Student: An asparagine in a short loop between two strands stands out on this target, the PASTA domain-containing protein from Paenibacillus sp. Soil787, because several loops of the nanobody reach for it. Here are the two chains, each numbered simply from its first residue.
Target: MPTVTPVTVAAHTLLPSLKIVDNYGVEYTDAELVRYADLLGVQYVVTDVKGGTVTVNADRTVKIGAGVTEFNIKAIANGKSVTTLVN
Starting nanobody: QVQLVESGGGLVQPGGSLRLSCAASGFTSKLKNVYWVRQAPGKGPEWLSHMNRDGSSTKYTDSVKGRFTISRDNAKNTLYLQMNSLKPDDTAVYYCVASLITGVIYFYWGQGTQVTVSS
The asparagine is the target's Asn78. What surrounds it?

Tutor: Mostly greasy and neutral surface: Ile20 and Val21 on one strand, Ala77 on another, Leu39 and Leu40 on a helix. Lys19 and Lys80 add positive charge. The binder's CDR3 runs along the Ile20 strand, pairing backbone to backbone with Lys19, Val21 and Asn23. Structures and binding effects here are all computed, so however plausible they look, they are predictions and not measurements.

Student: Start with CDR1. What does substituting asparagine 33 to aspartate do?

Tutor: This mutant is predicted to bind worse, so the parent sequence stays as it was. Asn33 packs on the target's Asn78 and hydrogen-bonds to it. The model gives no reliable pose for Asp33, so its contacts can't be read. Aspartate brings a negative charge where asparagine is neutral, which may suit this spot poorly.

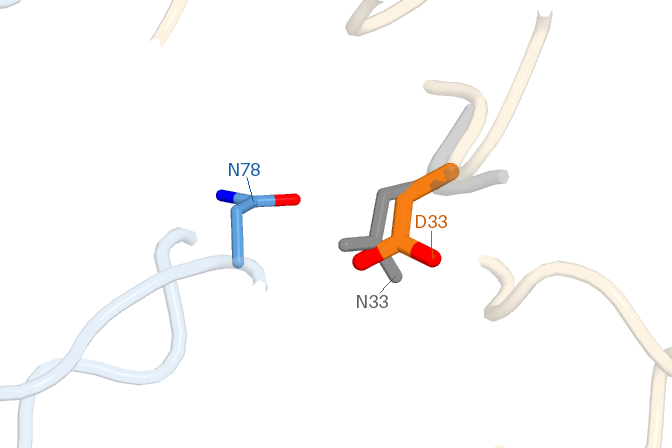
Asparagine 33 to aspartate beside the target's Asn78, with the old side chain gray, the new one orange and the target blue. Dashes in these pictures mark polar contacts in a single prediction; the text follows the consensus of the predictions, so the two can differ.

Student: Next, three together: arginine 53 to tyrosine in CDR2, and valine 104 to asparagine and phenylalanine 107 to isoleucine in CDR3?

Tutor: Predicted binding is reduced, and none of the three is kept. Arg53 has no steady contact in the parent sequence, but Val104 packs on Lys19, and Phe107 packs on Ile20, Tyr28 and Leu40. The mutant's pose is too uncertain to interpret. Perhaps the loss of greasy surface at 104 and 107 matters, though the trio can't be separated.

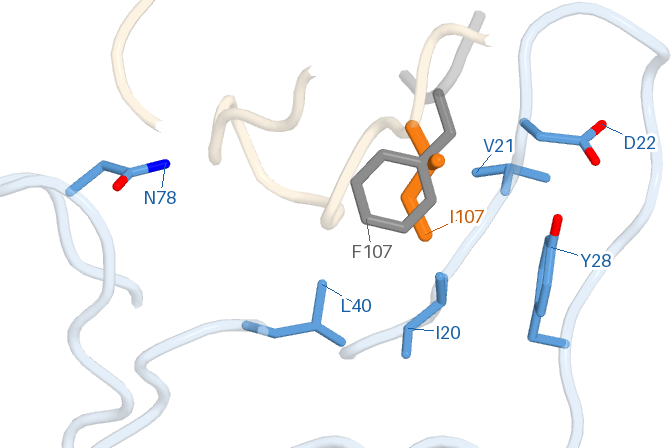
Phenylalanine 107 to isoleucine, with the target's Ile20, Val21, Asp22, Tyr28, Leu40 and Asn78.

Student: And isoleucine 105 to glutamine with phenylalanine 107 to leucine, both in CDR3?

Tutor: That pair is expected to hurt, and the parent sequence is unchanged. Ile105 packs on Ile20, Ala77, Asn78 and Lys80, while its backbone pairs with Lys19 and Val21. No dependable pose shows what replaces this. Glutamine is polar, a likely mismatch for Ile20 and Ala77, but leucine 107 could share the blame.

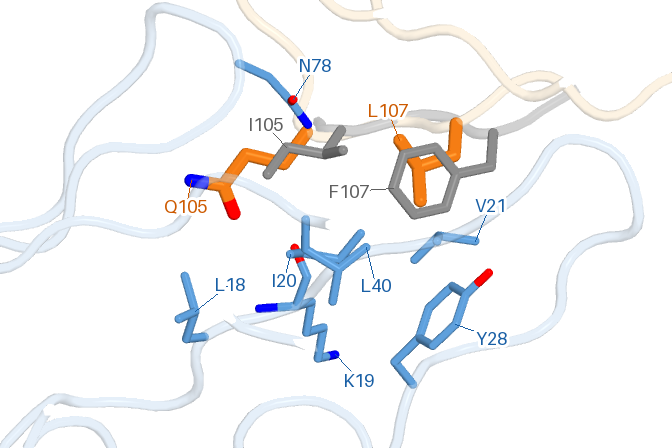
Isoleucine 105 to glutamine and phenylalanine 107 to leucine, near the target's Leu18, Lys19, Ile20, Val21, Tyr28, Leu40 and Asn78.

Student: What about leucine 100 to glutamate and isoleucine 101 to phenylalanine, earlier in CDR3?

Tutor: The pair is predicted to be helpful, and both substitutions join the parent sequence. Neither original residue touches the target steadily, and nor does Glu100. Phe101, however, packs on Leu18, Ala77, Lys80 and Ser81. Elsewhere, Tyr35 loses its hydrogen bond to Asn78, and His50 and Lys59 lose their packing on Leu39. The new aromatic surface plausibly outweighs those losses, although glutamate's share is unknown.

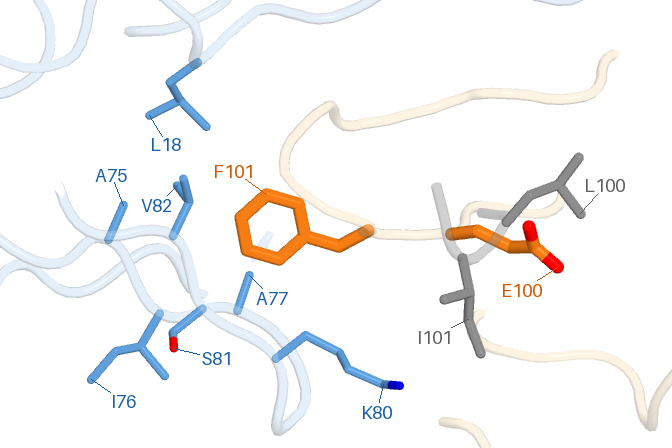
Leucine 100 to glutamate and isoleucine 101 to phenylalanine, with the earlier binder laid onto the new pose and the target's Leu18, Ala75, Ile76, Ala77, Lys80, Ser81 and Val82 drawn.

Student: With those two in place, try three neighbours in CDR3: tyrosine 106 to tryptophan, phenylalanine 107 to tyrosine and tyrosine 108 to glutamine.

Tutor: Binding is predicted to be much worse, so all three are dropped. In the parent sequence, Tyr106 packs on Val21, Asp22 and Asn23, and its side chain hydrogen-bonds to the backbone of Asp22. Phe107 packs on Ile20, Asp22, Tyr28 and Leu40; Tyr108 only grazes Asn23. The mutant has no trustworthy pose. One possible cause is the polar hydroxyl that tyrosine 107 brings towards Ile20 and Leu40.

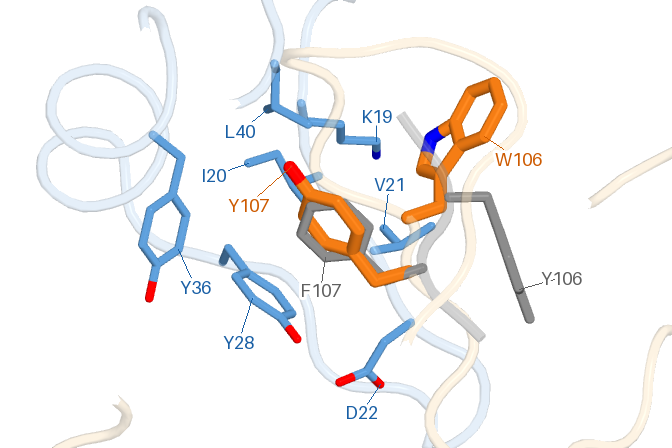
Tyrosine 106 to tryptophan and phenylalanine 107 to tyrosine, laid onto the earlier pose, with the target's Lys19, Ile20, Val21, Asp22, Tyr28, Tyr36 and Leu40.

Student: Now tyrosine 35 to aspartate in CDR1, together with isoleucine 105 to tyrosine in CDR3?

Tutor: This double mutant is predicted to be very harmful, and the parent sequence stands. Tyr35 packs on Leu39; Ile105 now packs on Leu18, Ile20 and Leu40. The new contacts can't be modelled with confidence. A charged aspartate facing Leu39 is an unpromising swap, and tyrosine is much bulkier than isoleucine, but either could be responsible.

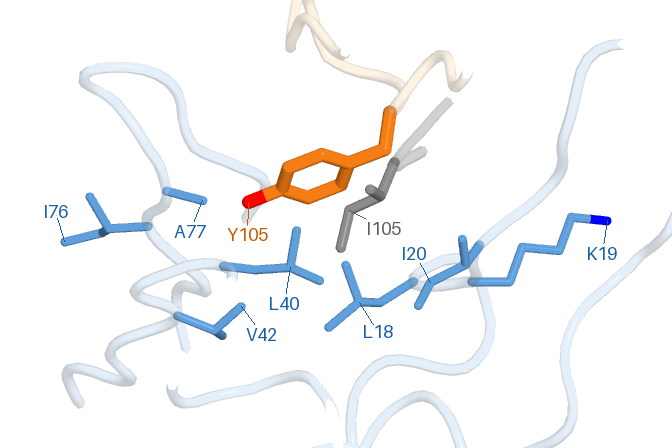
Isoleucine 105 to tyrosine, laid onto the earlier pose, with the target's Leu18, Lys19, Ile20, Leu40, Val42, Ile76 and Ala77.

Student: Then isoleucine 105 to leucine, tyrosine 106 to lysine and phenylalanine 107 to glutamine, all adjacent in CDR3?

Tutor: Predicted binding is greatly reduced, and nothing is carried forward. The parent's three side chains cover Leu18, Ile20 and Leu40 at 105, Val21 to Asn23 at 106, and Ile20, Asp22, Tyr28 and Leu40 at 107. No clear pose emerges for their replacements. Two aromatic rings are gone, which probably costs packing, but the effect can't be pinned on one position.

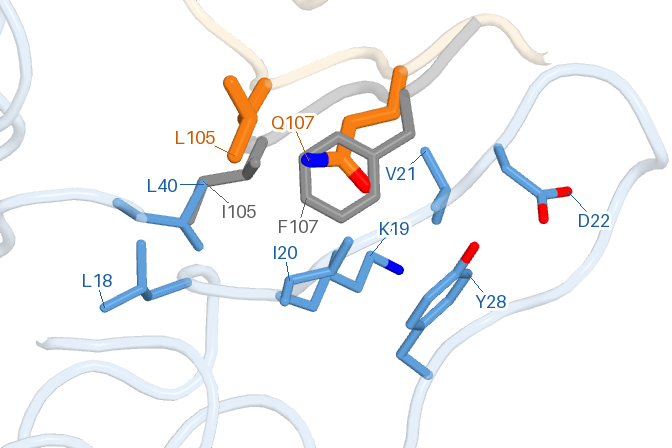
Isoleucine 105 to leucine and phenylalanine 107 to glutamine, laid onto the earlier pose, with the target's Leu18, Lys19, Ile20, Val21, Asp22, Tyr28 and Leu40.

Student: Go back to position 101 alone: phenylalanine to lysine?

Tutor: This one substitution is expected to hurt badly, so Phe101 stays. It packs on Leu18, Ala77, Lys80 and Ser81, whereas Lys101 can't be placed reliably. Lysine has no aromatic ring to cover that patch, the likeliest reason for the drop.

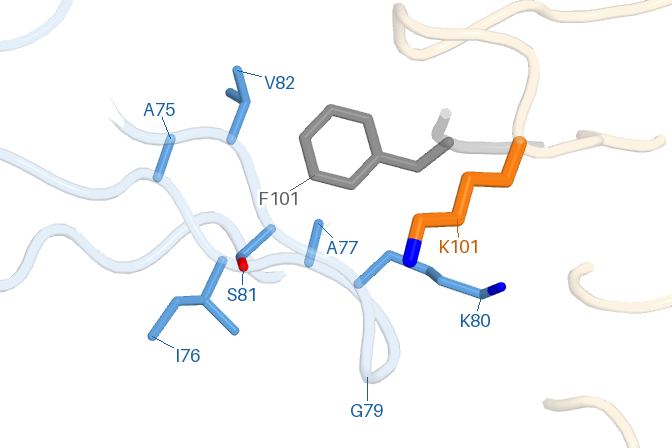
Phenylalanine 101 to lysine, laid onto the earlier pose, with the target's Ala75, Ile76, Ala77, Gly79, Lys80, Ser81 and Val82.

Student: And position 107 alone: phenylalanine to leucine?

Tutor: The mutant is predicted to bind far better, and Leu107 enters the parent sequence. Yet its listed contacts are the same as before: packing on Ile20, Asp22, Tyr28 and Leu40, and backbone pairing with Val21 and Asn23. The contacts therefore don't explain the gain. It does hint that glutamine 105 was the weak partner in the earlier pair, though the parent sequence was different then.

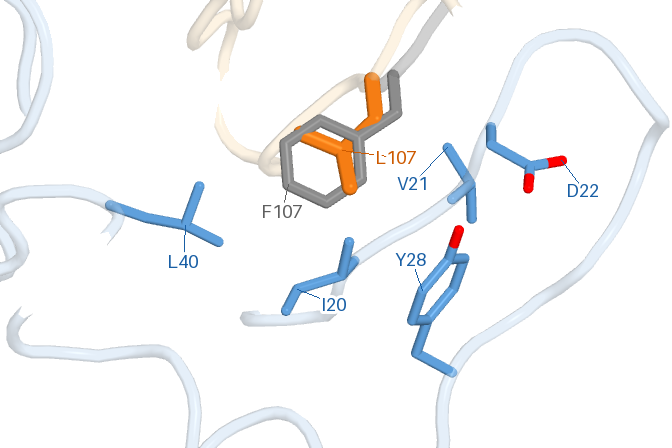
Phenylalanine 107 to leucine, with the target's Ile20, Val21, Asp22, Tyr28 and Leu40.

Student: From there, valine 104 to threonine and leucine 107 to isoleucine?

Tutor: The pair is predicted to be severely harmful, and Val104 and Leu107 remain. Thr104 still packs on Lys19. Ile107 keeps its backbone pairing but exchanges Leu40 for Tyr36. Phe101 gains Ala75, while Ser99 loses a backbone hydrogen bond to Asn78. These modest shifts don't account for so large a drop.

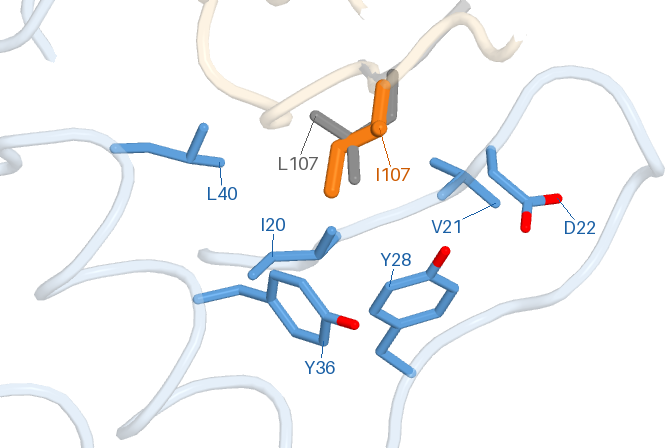
Leucine 107 to isoleucine, with the target's Ile20, Val21, Asp22, Tyr28, Tyr36 and Leu40.

Student: Phenylalanine 101 to serine with isoleucine 105 to leucine?

Tutor: Much worse binding is predicted, and neither is adopted. Phe101 packs on Leu18, Ala77, Lys80, Ser81 and Val82, and Ile105 on Ile20. The mutant's contacts are unclear. Serine is small and polar, so it probably leaves much of the 101 patch uncovered; leucine 105's part is unresolved.

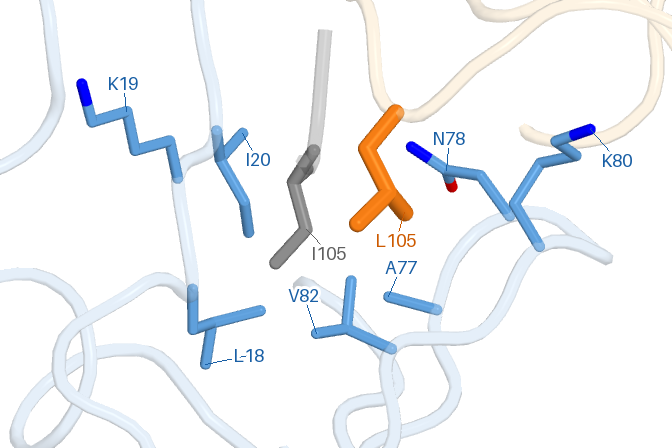
Isoleucine 105 to leucine, with the target's Leu18, Lys19, Ile20, Ala77, Asn78, Lys80 and Val82.

Student: Arginine 53 to tyrosine again, this time with phenylalanine 101 to aspartate?

Tutor: This combination is predicted to be strongly harmful, so both original residues stay. Arg53's side chain now hydrogen-bonds to the backbone of Asn78, and Phe101 covers the same five residues as before. No firm pose exists for the mutant. Aspartate might have been expected to attract Lys80, but it also lacks the aromatic surface, which may count for more.

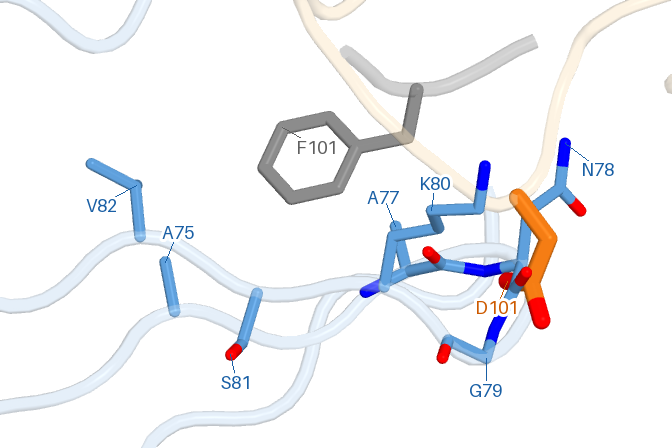
Phenylalanine 101 to aspartate, laid onto the earlier pose, with the target's Ala75, Ala77, Asn78, Gly79, Lys80, Ser81 and Val82.

Student: What if tyrosine 106 simply loses its hydroxyl and becomes phenylalanine?

Tutor: Harmless, by prediction: binding is about the same, and the parent sequence keeps Tyr106. Phe106 still packs on Val21, Asp22 and Asn23 but loses the side-chain hydrogen bond to Asp22's backbone. The ring seems to matter more here than the hydroxyl.

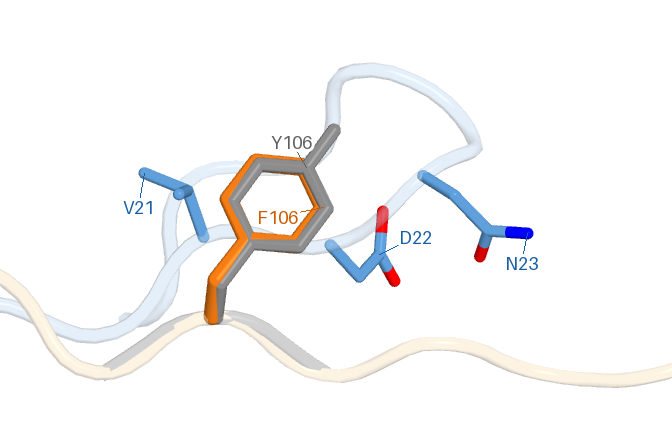
Tyrosine 106 to phenylalanine, with the target's Val21, Asp22 and Asn23.

Student: Tyrosine 106 to threonine, leucine 107 to histidine and tyrosine 108 to glutamine?

Tutor: All three together are expected to hurt a great deal, and none is kept. Tyr106 and Leu107 hold their usual places along Ile20 to Asn23, with Leu107 also reaching Tyr28 and Leu40; Tyr108 adds little. The mutant can't be posed convincingly. Threonine lacks a ring and histidine is more polar than leucine, so either may contribute.

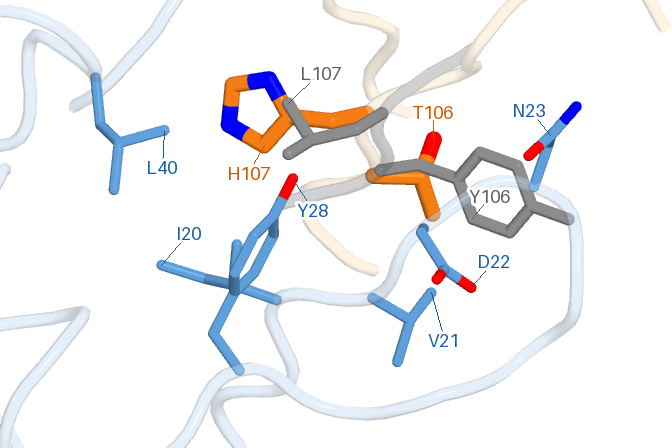
Tyrosine 106 to threonine and leucine 107 to histidine, with the target's Ile20, Val21, Asp22, Asn23, Tyr28 and Leu40.

Student: Asparagine 33 to aspartate again, now with leucine 107 to threonine?

Tutor: Predicted binding falls sharply, and the parent sequence is retained. Asn33 hydrogen-bonds to Asn78, and Leu107 packs on Ile20, Asp22, Tyr28 and Leu40. What the new residues touch is uncertain. Threonine is smaller and more polar than leucine, a probable handicap, but aspartate 33 may add to it.

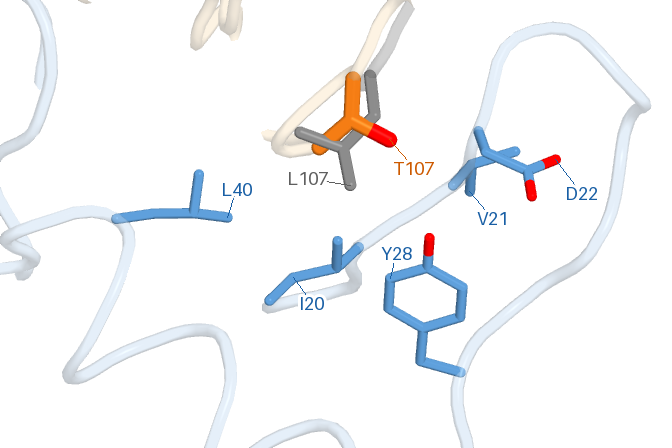
Leucine 107 to threonine, with the target's Ile20, Val21, Asp22, Tyr28 and Leu40.

Student: Serine 29 to leucine in CDR1, with arginine 53 to tyrosine and serine 57 to threonine in CDR2?

Tutor: This mutant is predicted to bind better, and all three substitutions are carried forward. Tyr53 trades arginine's hydrogen bond for packing on Asn78 and Gly79; positions 29 and 57 have no steady contact before or after. Asn33's side chain gains a hydrogen bond to the backbone of Leu40, and Phe101 gains Ala75 and Asn78, while Trp47 loses Tyr36. Tyrosine's ring may help cover the loop, but the trio is never separated.

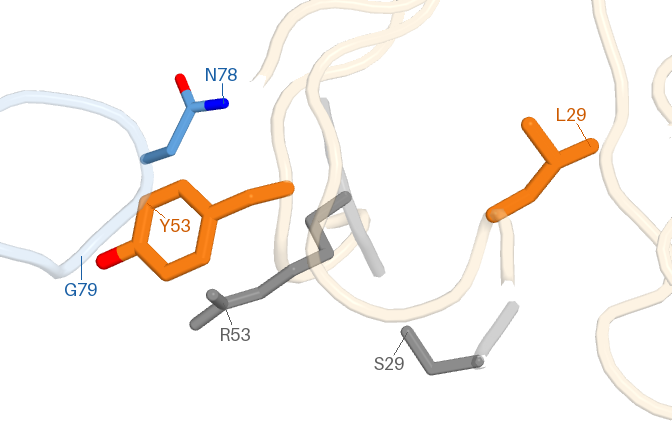
Serine 29 to leucine and arginine 53 to tyrosine, with the target's Asn78 and Gly79.

Student: On that parent, asparagine 33 to aspartate, valine 34 to lysine and threonine 102 to aspartate?

Tutor: Predicted binding is essentially unchanged, so the parent sequence stays. Asp33 packs on Asn78 but loses the hydrogen bonds to Asn78 and Leu40. Positions 34 and 102 make no steady contact either way. Ser99 also loses a hydrogen bond to Asn78, and Tyr106 its packing on Val21. Nothing in the contacts shows what offsets these losses.

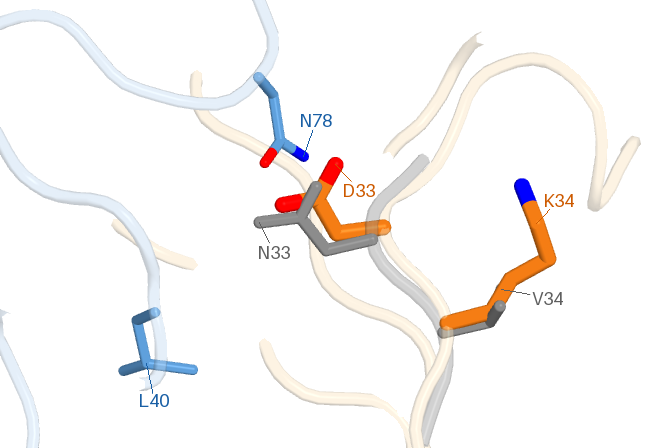
Asparagine 33 to aspartate and valine 34 to lysine, with the target's Leu40 and Asn78.

Student: Which design comes out on top?

Tutor: The parent sequence as it now stands, carrying Leu29, Tyr53, Thr57, Glu100, Phe101 and Leu107. It is predicted to bind far better than the starting nanobody.
Final nanobody: QVQLVESGGGLVQPGGSLRLSCAASGFTLKLKNVYWVRQAPGKGPEWLSHMNYDGSTTKYTDSVKGRFTISRDNAKNTLYLQMNSLKPDDTAVYYCVASEFTGVIYLYWGQGTQVTVSS

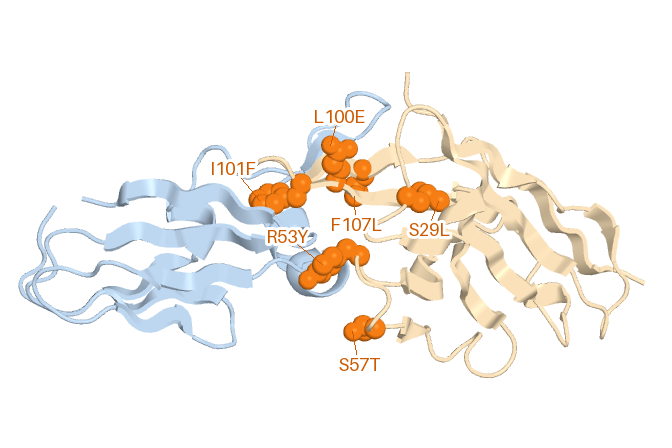
The whole final complex, target pale blue and nanobody pale orange, with side chains that differ from the start as orange spheres.

Student: So what does this target want from a binder?

Tutor: Above all, the predictions favor a CDR3 that pairs with the Ile20 strand and presents the right greasy side chains. At 101 they favor phenylalanine, spread over Leu18, Ala77 and Lys80: lysine alone is very harmful, and serine and aspartate fail in company. At 107 leucine is the clear choice over phenylalanine; isoleucine, tyrosine, glutamine, histidine and threonine all appear in losing combinations. Isoleucine 105 and valine 104 are best left alone, though their replacements were never tested singly. Position 106 wants an aromatic ring, with tyrosine and phenylalanine about equal.

Around Asn78, asparagine 33 is the safer choice: aspartate hurts alone in the starting design, yet is tolerated in one later combination. Tyrosine 53 looks useful, but only as part of a winning trio. What to avoid, then, is polar or charged side chains where CDR3 meets Ile20, Leu40 and Ala77, and the loss of aromatic cover at 101.